Side-chain edits in a minibinder against a bacterial Mur ligase domain

A loop phenylalanine, with aspartates and histidines close by, marked the site on this target, a bacterial Mur ligase C-terminal domain-containing protein. All structures and binding outcomes here were computed, and none was checked by experiment.

Target sequence: MEISLIGRHNVNNALAVYATARELGIDQTALKDTLAAFSGVKRRQEVKGEVGGVTVIDDFAHHPTAIKETIAAVRAAYPGRRLWAIFEPRSNTSRRRVFAREFPQALSSADRVVVAGLYQPEKIPEKERLPAEEVVREINRISGDSRAALIEKTNEIPAYVTASAESGDVILVMSNGGFDGVQEKILSALKGS

Starting binder, 63 residues: SLREIISLAIETTERVKNSGNLKDAGSDVVDYFVEKHGLTPDEDEILQELVHVGTRVIEKERQ

A model of the two together, with the target as the first chain:
């Protein structure tokens, strides 16, 4: 039985949720909770730690809408705190130009922004790659300041962030992958400062 | 078909669930199927989220 491409997005989304939950052994209660969350999506923010008054949060957000919503949710949970958004363009879509206009709008709502280098950029034809430098420039144009930086090498992000981090800061790390453990590397760097 | 693609992506992620990083494994599997079958950006996001829920369940079972 084949599913036509025209009708696929709504019906297949519900079926994929059921299929995912069932194949991974999720009980029926968790399935219902997952379907509710899927329909009304709030992103779950996992606090990875707090060092020197700086809180590090991990989130799966990788789509501009989810990034904007996650930043808003963190601001609501941590009112009055300076918010860093650290983003890795990792998914097939987010590594491409598809959201080049939307990423700046979503990310500019943070107080400090780090855009990492694209995950495995060699797998994306050069002309199709997300222009990360242009994204950073557009963030700074929207905000009217220099809040955003491109840090292409993930291993350089912890030093960059901890050089300017202050007690009270919240660091929201967003990727749909492990991001080379940058969350823990930031926490370690904070301990050594 | 898309249903078959989704089922295969879930099955493939489950086969690699013993890797050291389930988040990367799941996301890599999703990226493979998005590219292979030309899925739209919305379908990419949804498949990523569904596979991510699955990896979180597997991680909790390991605790």
């Amino acid at each position: 039985m084949e599913i036509s491409l025209i009708g696929r997005h709504n019906v297949n989304n519900a079926l994929a949720v059921y299929a995912t939950a069932r194949e991974l052994g999720i009980d029926q209660t968790a399935l219902k909770d997952t379907l509710a969350a899927f329909s009304g999506v709030k992103r779950r923010q996992e606090v990875k730690g707090e060092v020197g008054g700086v809180t590090v949060i991990d989130d799966f957000a990788h789509h501009p809408t989810a990034i904007k919503e996650t930043i808003a949710a963190v601001r609501a949970a941590y009112p009055g705190r300076r918010l860093w958004a650290i983003f890795e363009p990792r998914s097939n879509t987010s590594r491409r130009r598809v959201f080049a206009r939307e990423f700046p709008q979503a990310l500019s709502s943070a107080d400090r922004v780090v855009v990492a280098g694209l995950y495995q950029p060699e797998k994306i034809p050069e002309k199709e790659r997300l222009p990360a430098e242009e994204v950073v420039r557009e963030i700074n144009r929207i905000s009217g300041d220099s809040r955003a930086a491109l840090i292409e090498k993930t291993n350089e992000i912890p030093a960059y962030v901890t050089a300017s981090a202050e007690s009270g800061d919240v660091i929201l790390v967003m990727s749909n992958g492990g991001f080379d453990g940058v969350q823990e590397k930031i926490l370690s760097a904070l301990k050594g400062s | 078909s898309l249903r078959e693609i989704i089922s295969l992506a879930i099955e493939t992620t489950e086969r690699v669930k013993n890797s050291g990083n389930l988040k990367d494994a799941g996301s890599d599997v999703v990226d493979y199927f998005v590219e292979k079958h030309g899925l739209t950006p919305d379908e990419d996001e949804i498949l990523q989220e569904l596979v991510h829920v699955g990896t979180r369940v597997i991680e909790k079972e390991r605790q």

That residue, target Phe60, lay against binder Lys23 on helix 2 and Gln48 and His52 on helix 3. Around it, binder carboxylates paired with target Arg43, Arg90 and Arg95. Each variant was made from the best binder so far, the current lead, and compared with it. Edits were carried forward only when a variant took the lead.

The first variant changed serine 1 to phenylalanine, arginine 3 to tryptophan and isoleucine 58 to leucine, and was expected to be a weaker binder. None of the original residues had a lasting target contact, and the variant could not be placed reliably, so contacts did not explain the loss.

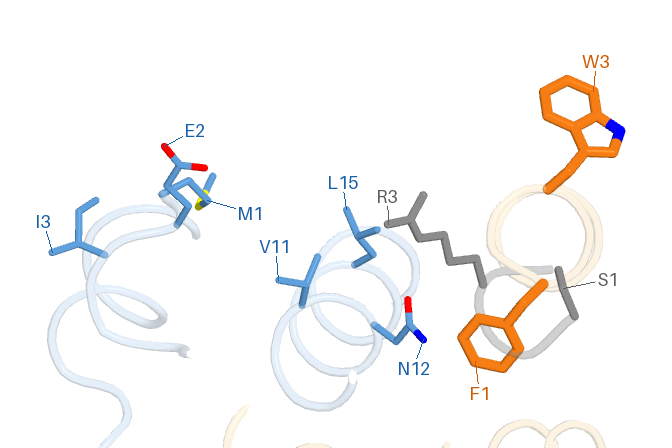
Serine 1 to phenylalanine and arginine 3 to tryptophan, with old side chains gray, new ones orange, and target residues including Met1, Val11 and Leu15 blue. Only one of the repeated predictions is pictured each time, with dashes for its possible hydrogen bonds; the text follows the consensus of the predictions, so the two can differ.

Glutamate 11 to asparagine, aspartate 44 to tyrosine and glutamate 61 to serine were together predicted to impair binding. Only binder Asp44 had reached the target, grazing its Asn92 and Thr93. A bulky ring may have fitted poorly there, but no dependable complex emerged to show it.

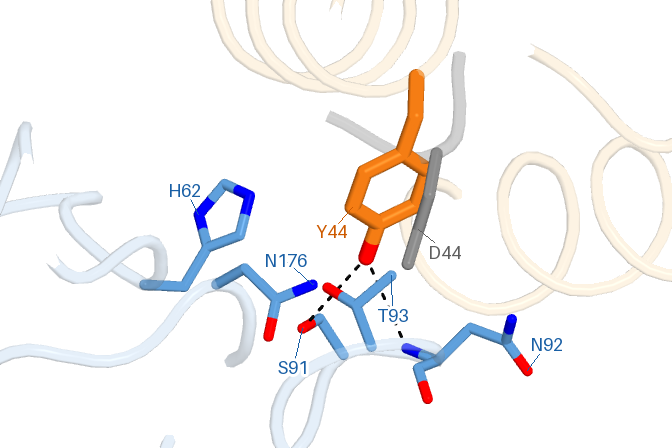
Aspartate 44 to tyrosine, with target His62, Asn92 and Thr93.

Changing aspartate 42 to histidine and glycine 54 to valine was expected to hurt. Neither helix 3 position had held a steady contact and the variant's placement was uncertain, leaving the cause open.

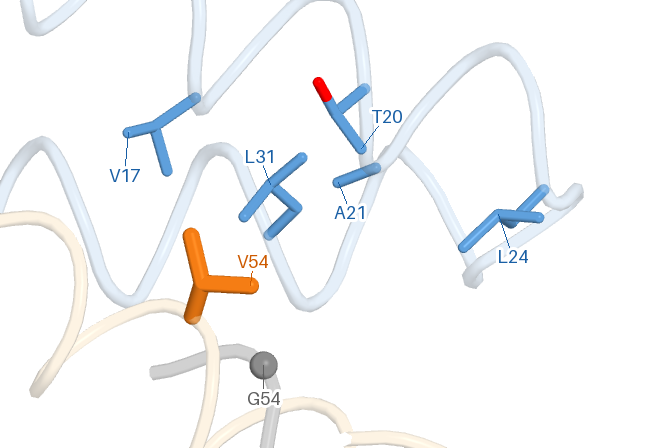
Glycine 54 to valine, with target Val17, Thr20 and Ala21.

A variant with serine 1 to histidine, lysine 23 to asparagine, glutamate 43 to tryptophan and valine 53 to glutamine was inferior by the score. Of these, only Lys23 had engaged the target, through a salt bridge to its Asp58 and hydrogen bonds to the backbone of its Ser175 and Gly177. No convincing complex formed, plausibly because asparagine lacked the reach and charge.

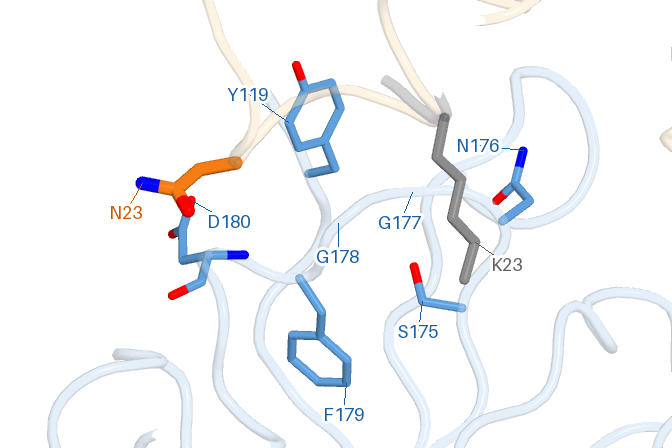
Lysine 23 to asparagine, overlaid on the earlier pose, with target Ser175, Asn176 and Gly177.

Lysine 23 to arginine with glutamine 48 to asparagine was expected to enhance affinity, and this variant became the current lead. Binder Arg23 kept lysine's salt bridge and backbone bonds and added one to the backbone of target Asp59, as suits a guanidinium group that donates in several directions. Binder Asn48, like the glutamine, lay against target Phe60 and His62 and bonded to Asn176. The binder also shifted, pairing its Glu45 with target Lys32, so neither edit could take sole credit.

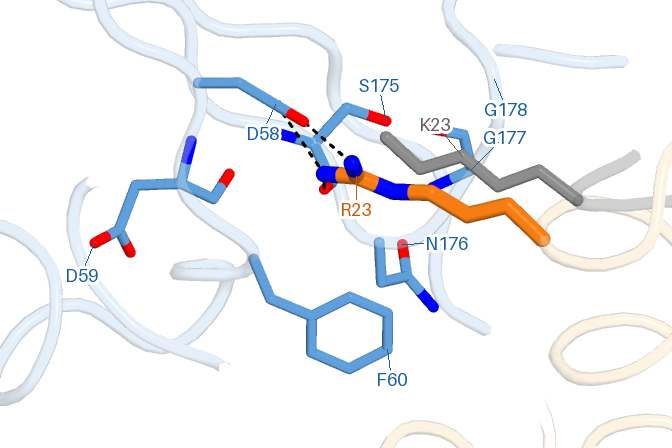
Lysine 23 to arginine, with target Asp58, Asp59, Ser175 and Gly177.

Aspartate 44 to threonine, glutamate 49 to isoleucine and isoleucine 58 to threonine were expected to reduce affinity sharply. In the current lead, binder Asp44 hydrogen-bonded to target Thr93, and binder Glu49 paired with target Arg43. Removing both carboxylates probably cost those links, though the new complex was too uncertain to read.

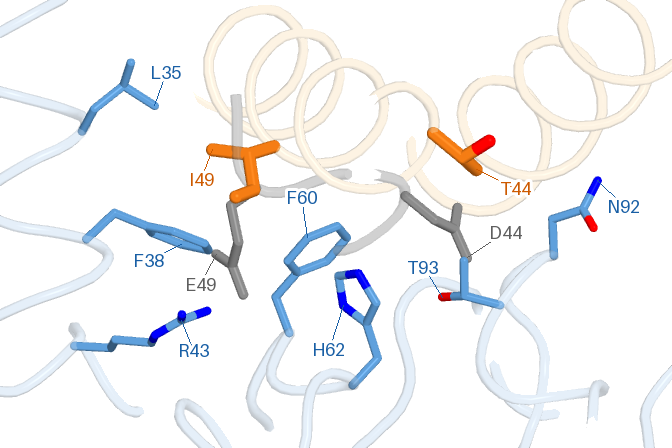
Glutamate 49 to isoleucine and aspartate 44 to threonine, with target Arg43, Phe60 and Thr93.

With glutamate 14 to lysine, aspartate 44 to lysine, valine 51 to leucine and glutamate 61 to alanine, the next variant was expected to be a much weaker binder. It found no reliable position. Lysine could not accept hydrogen bonds from target Thr93 as aspartate could, a possible cause, although binder Val51 had also rested against target Leu15.

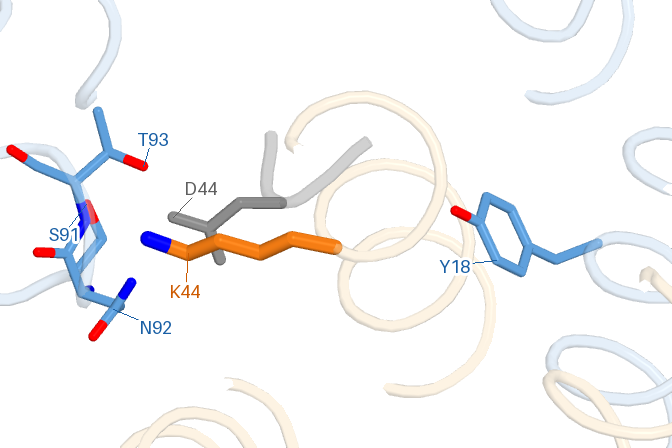
Aspartate 44 to lysine, overlaid on the earlier pose, with target Ser91, Asn92 and Thr93.

Lysine 17 to glutamate and valine 53 to arginine left predicted binding about the same and were not kept. Binder position 17, previously free, now touched target Arg8, while position 53 went from brushing target Ser39 and Val41 to resting on Ala36. These added contacts apparently brought no net benefit.

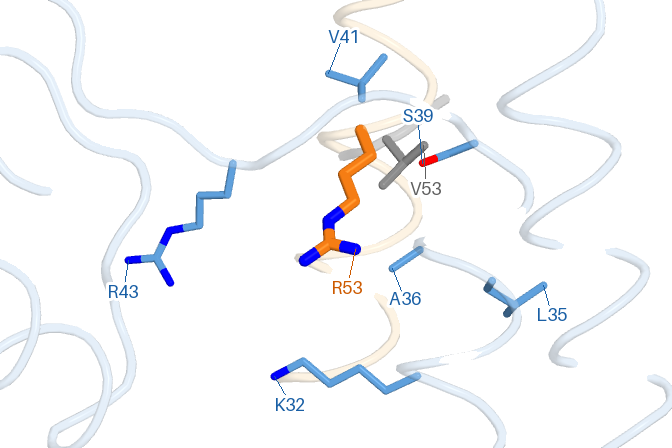
Valine 53 to arginine, with target Ala36, Ser39 and Val41.

Isoleucine 10 to threonine, glutamate 14 to tryptophan, serine 27 to leucine and threonine 55 to leucine were predicted to impair binding severely. Binder Ser27 had hydrogen-bonded to the backbone of target Asn176, while the others had little or no contact. A leucine side chain could not make that bond, which may partly explain why no trustworthy complex appeared.

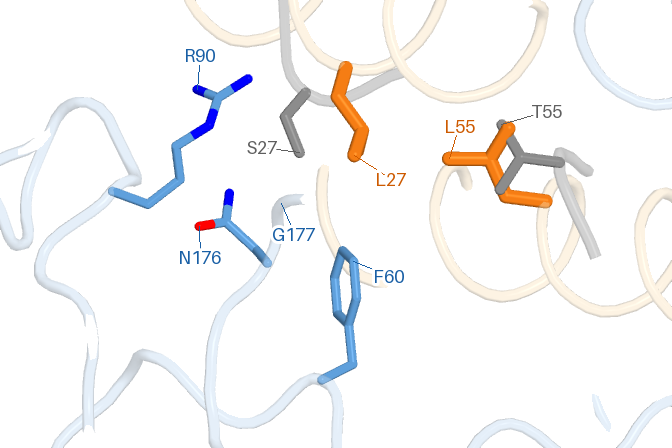
Serine 27 to leucine and threonine 55 to leucine, overlaid on the earlier pose, with target Phe60, Arg90 and Asn176.

Aspartate 31 to asparagine, glutamate 45 to tyrosine and arginine 56 to isoleucine were predicted to improve binding greatly, and all passed into the current lead. The old residues had formed salt bridges with target Arg95, Lys32 and Glu46, respectively. Binder Asn31 instead bonded to the backbone of target Arg90 and Asn92, binder Tyr45 lay against target His62 and His63, and binder Ile56 only grazed target Val41.

The binder also moved, bonding its Ser27 to target Arg90 and its Asp28 to target Tyr119. An amide able to both donate and accept, and a ring beside the histidines, may have fitted better than the charges, but no edit was tested alone.

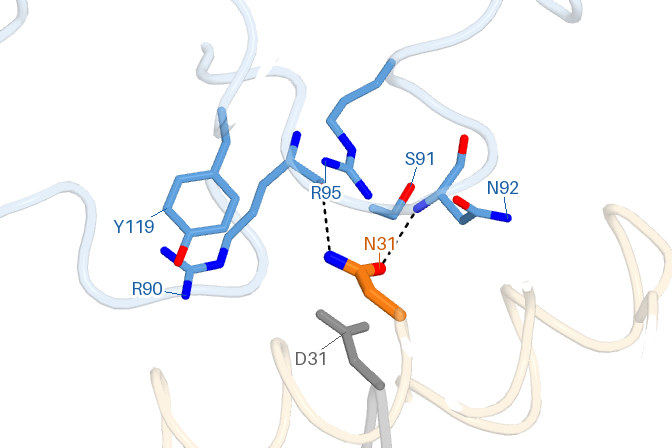
Aspartate 31 to asparagine, with target Arg90, Ser91, Asn92 and Arg95.

The variant pairing histidine 52 to tyrosine with threonine 55 to asparagine was far inferior by the score. Binder Tyr52 kept histidine's contact with target Phe60 and added Arg44, while the previously free binder position 55 bonded to target Asn10. However, the binder shifted and its Glu49 lost a hydrogen bond to target His62, so the new contacts may have come at the expense of overall fit.

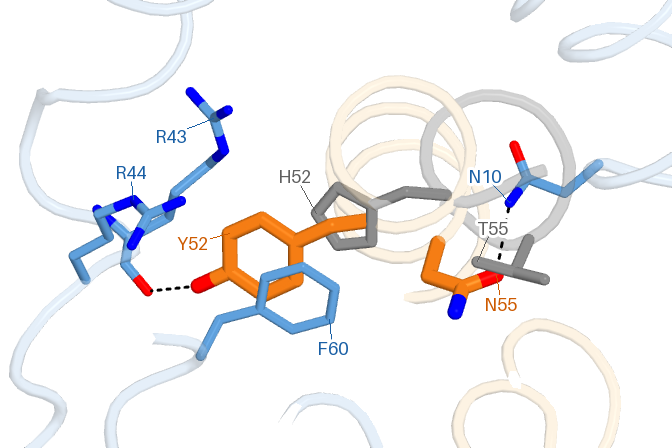
Histidine 52 to tyrosine and threonine 55 to asparagine, with the old binder overlaid on the new pose beside target Asn10, Arg44 and Phe60.

Serine 27 to glutamine, aspartate 28 to tyrosine and glutamate 49 to alanine were expected to hurt badly. Binder Ser27 and Asp28 had both held target Arg90, and binder Glu49 had by then paired with target Arg44. The variant could not be placed with confidence, plausibly because both arginines lost an acidic partner.

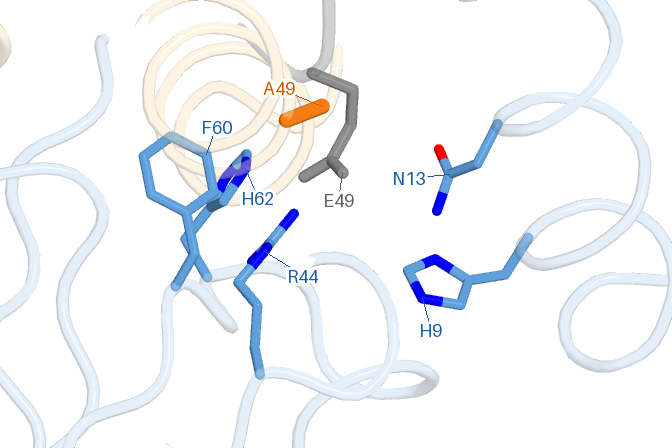
Glutamate 49 to alanine, overlaid on the earlier pose, with target Arg44, Phe60 and His62.

Changing arginine 23 to aspartate, valine 34 to asparagine and valine 53 to tyrosine was expected to reduce affinity greatly. Binder Asp23 paired with target Arg43 in a shifted complex, but lost arginine's bonds to target Asp58 and the nearby backbone. Binder Asn34 gained a hydrogen bond to target Asn92, and binder Tyr53 reached target Val41 as well as Phe38. The charge reversal seemed the likeliest cause.

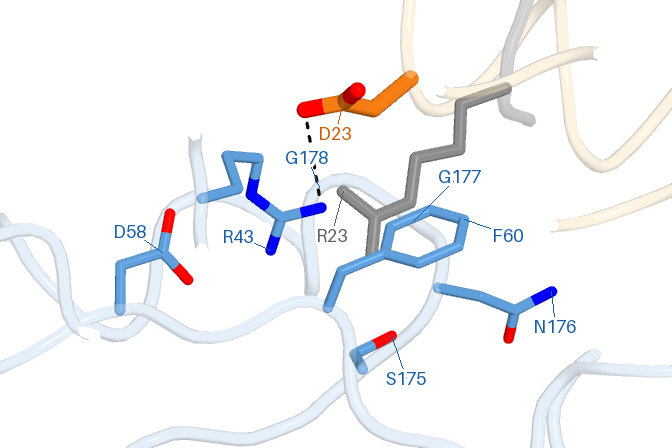
Arginine 23 to aspartate, with target Arg43, Asp58 and Gly177.

A variant with threonine 13 to leucine, histidine 52 to tyrosine, valine 53 to alanine and valine 57 to alanine was expected to be a stronger binder and became the current lead. Binder Tyr52 stayed on target Phe60, and binder Ala53 kept target Phe38 while adding Lys42. Binder Leu13 and Ala57 had no steady contact. Smaller side chains may have let helix 3 settle closer. Tyr52 was evidently tolerated here, suggesting that its earlier loss involved binder Asn55 or the different neighbours.

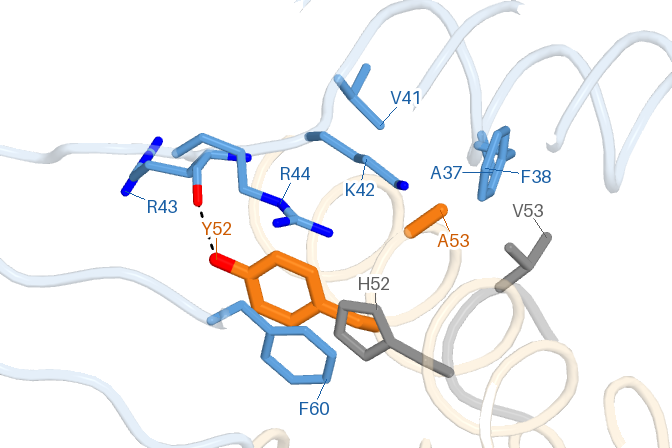
Histidine 52 to tyrosine and valine 53 to alanine, with target Phe38, Lys42 and Phe60.

Leucine 2 to alanine, arginine 3 to methionine and arginine 23 to phenylalanine were predicted to impair binding. The helix 1 positions had little contact to lose. Binder Phe23 merely brushed target Asn176, giving up arginine's salt bridge and backbone bonds, which suggested that bulk could not replace charge and hydrogen-bond donors.

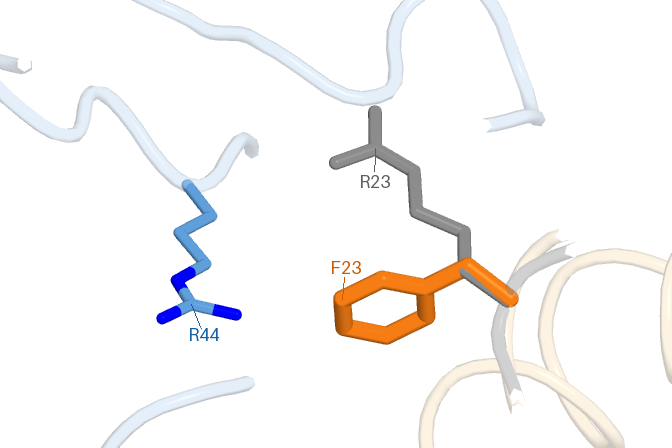
Arginine 23 to phenylalanine, with the old binder overlaid on the new pose beside target Arg44.

Arginine 3 to alanine, glycine 20 to aspartate and lysine 60 to alanine gave a variant roughly level by the score, which was not kept. Although the binder shifted, its positions 3 and 20 still had no steady contact, and its position 60 only traded a glancing touch on target Val41 for one on Ala30.

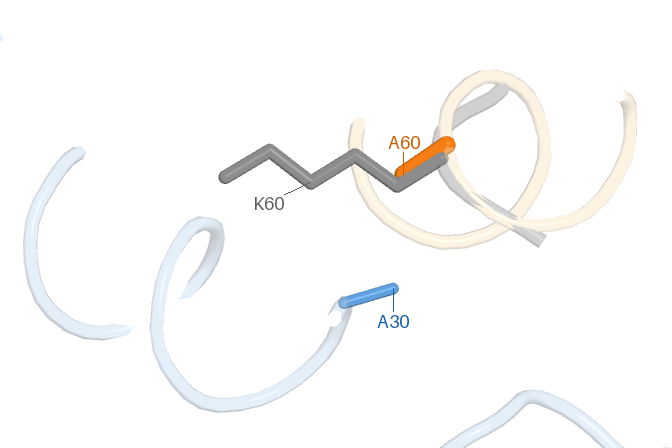
Lysine 60 to alanine, with the old binder overlaid on the new pose beside target Ala30.

The best design therefore carried Leu13, Arg23, Asn31, Tyr45, Asn48, Tyr52, Ala53, Ile56 and Ala57. Its interface was confidently modelled, and it was expected to be a far stronger binder than the start.

Final sequence: SLREIISLAIETLERVKNSGNLRDAGSDVVNYFVEKHGLTPDEDYILNELVYAGTIAIEKERQ

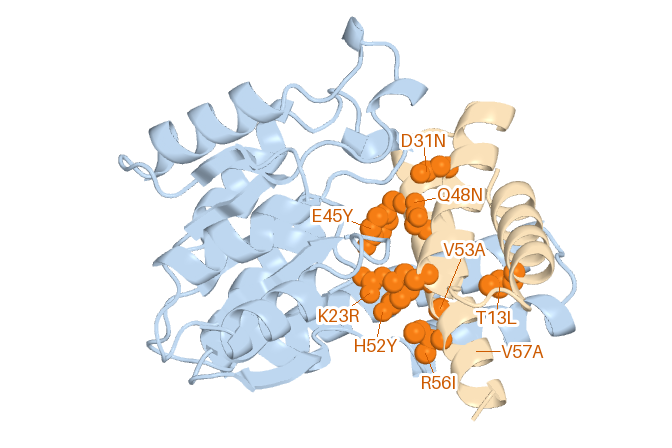
The whole final complex, with the target pale blue, the binder pale orange and side chains that differ from the start as orange spheres.

On binder helix 2, the predictions favored a long, positive hydrogen-bond donor at position 23, with arginine reaching target Asp58 and the surrounding backbone. They also favored small polar residues along that face: binder Asp24, Ser27 and Asp28 around target Arg90, and binder Asn31 against that loop's backbone. On helix 3, they favored carboxylates at 44 and 49 for target Thr93 and Arg44, aromatic rings at 45 and 52 with an amide at 48 around target Phe60, His62 and His63, and possibly a small residue at 53 beside target Phe38.

The predictions disfavored losing the positive charge at binder position 23, removing the acids at 28, 44 or 49, enlarging Ser27 or replacing Thr55. Because edits always came in groups, each preference remained an inference, best supported at positions 23 and 44, where several different replacements pointed the same way.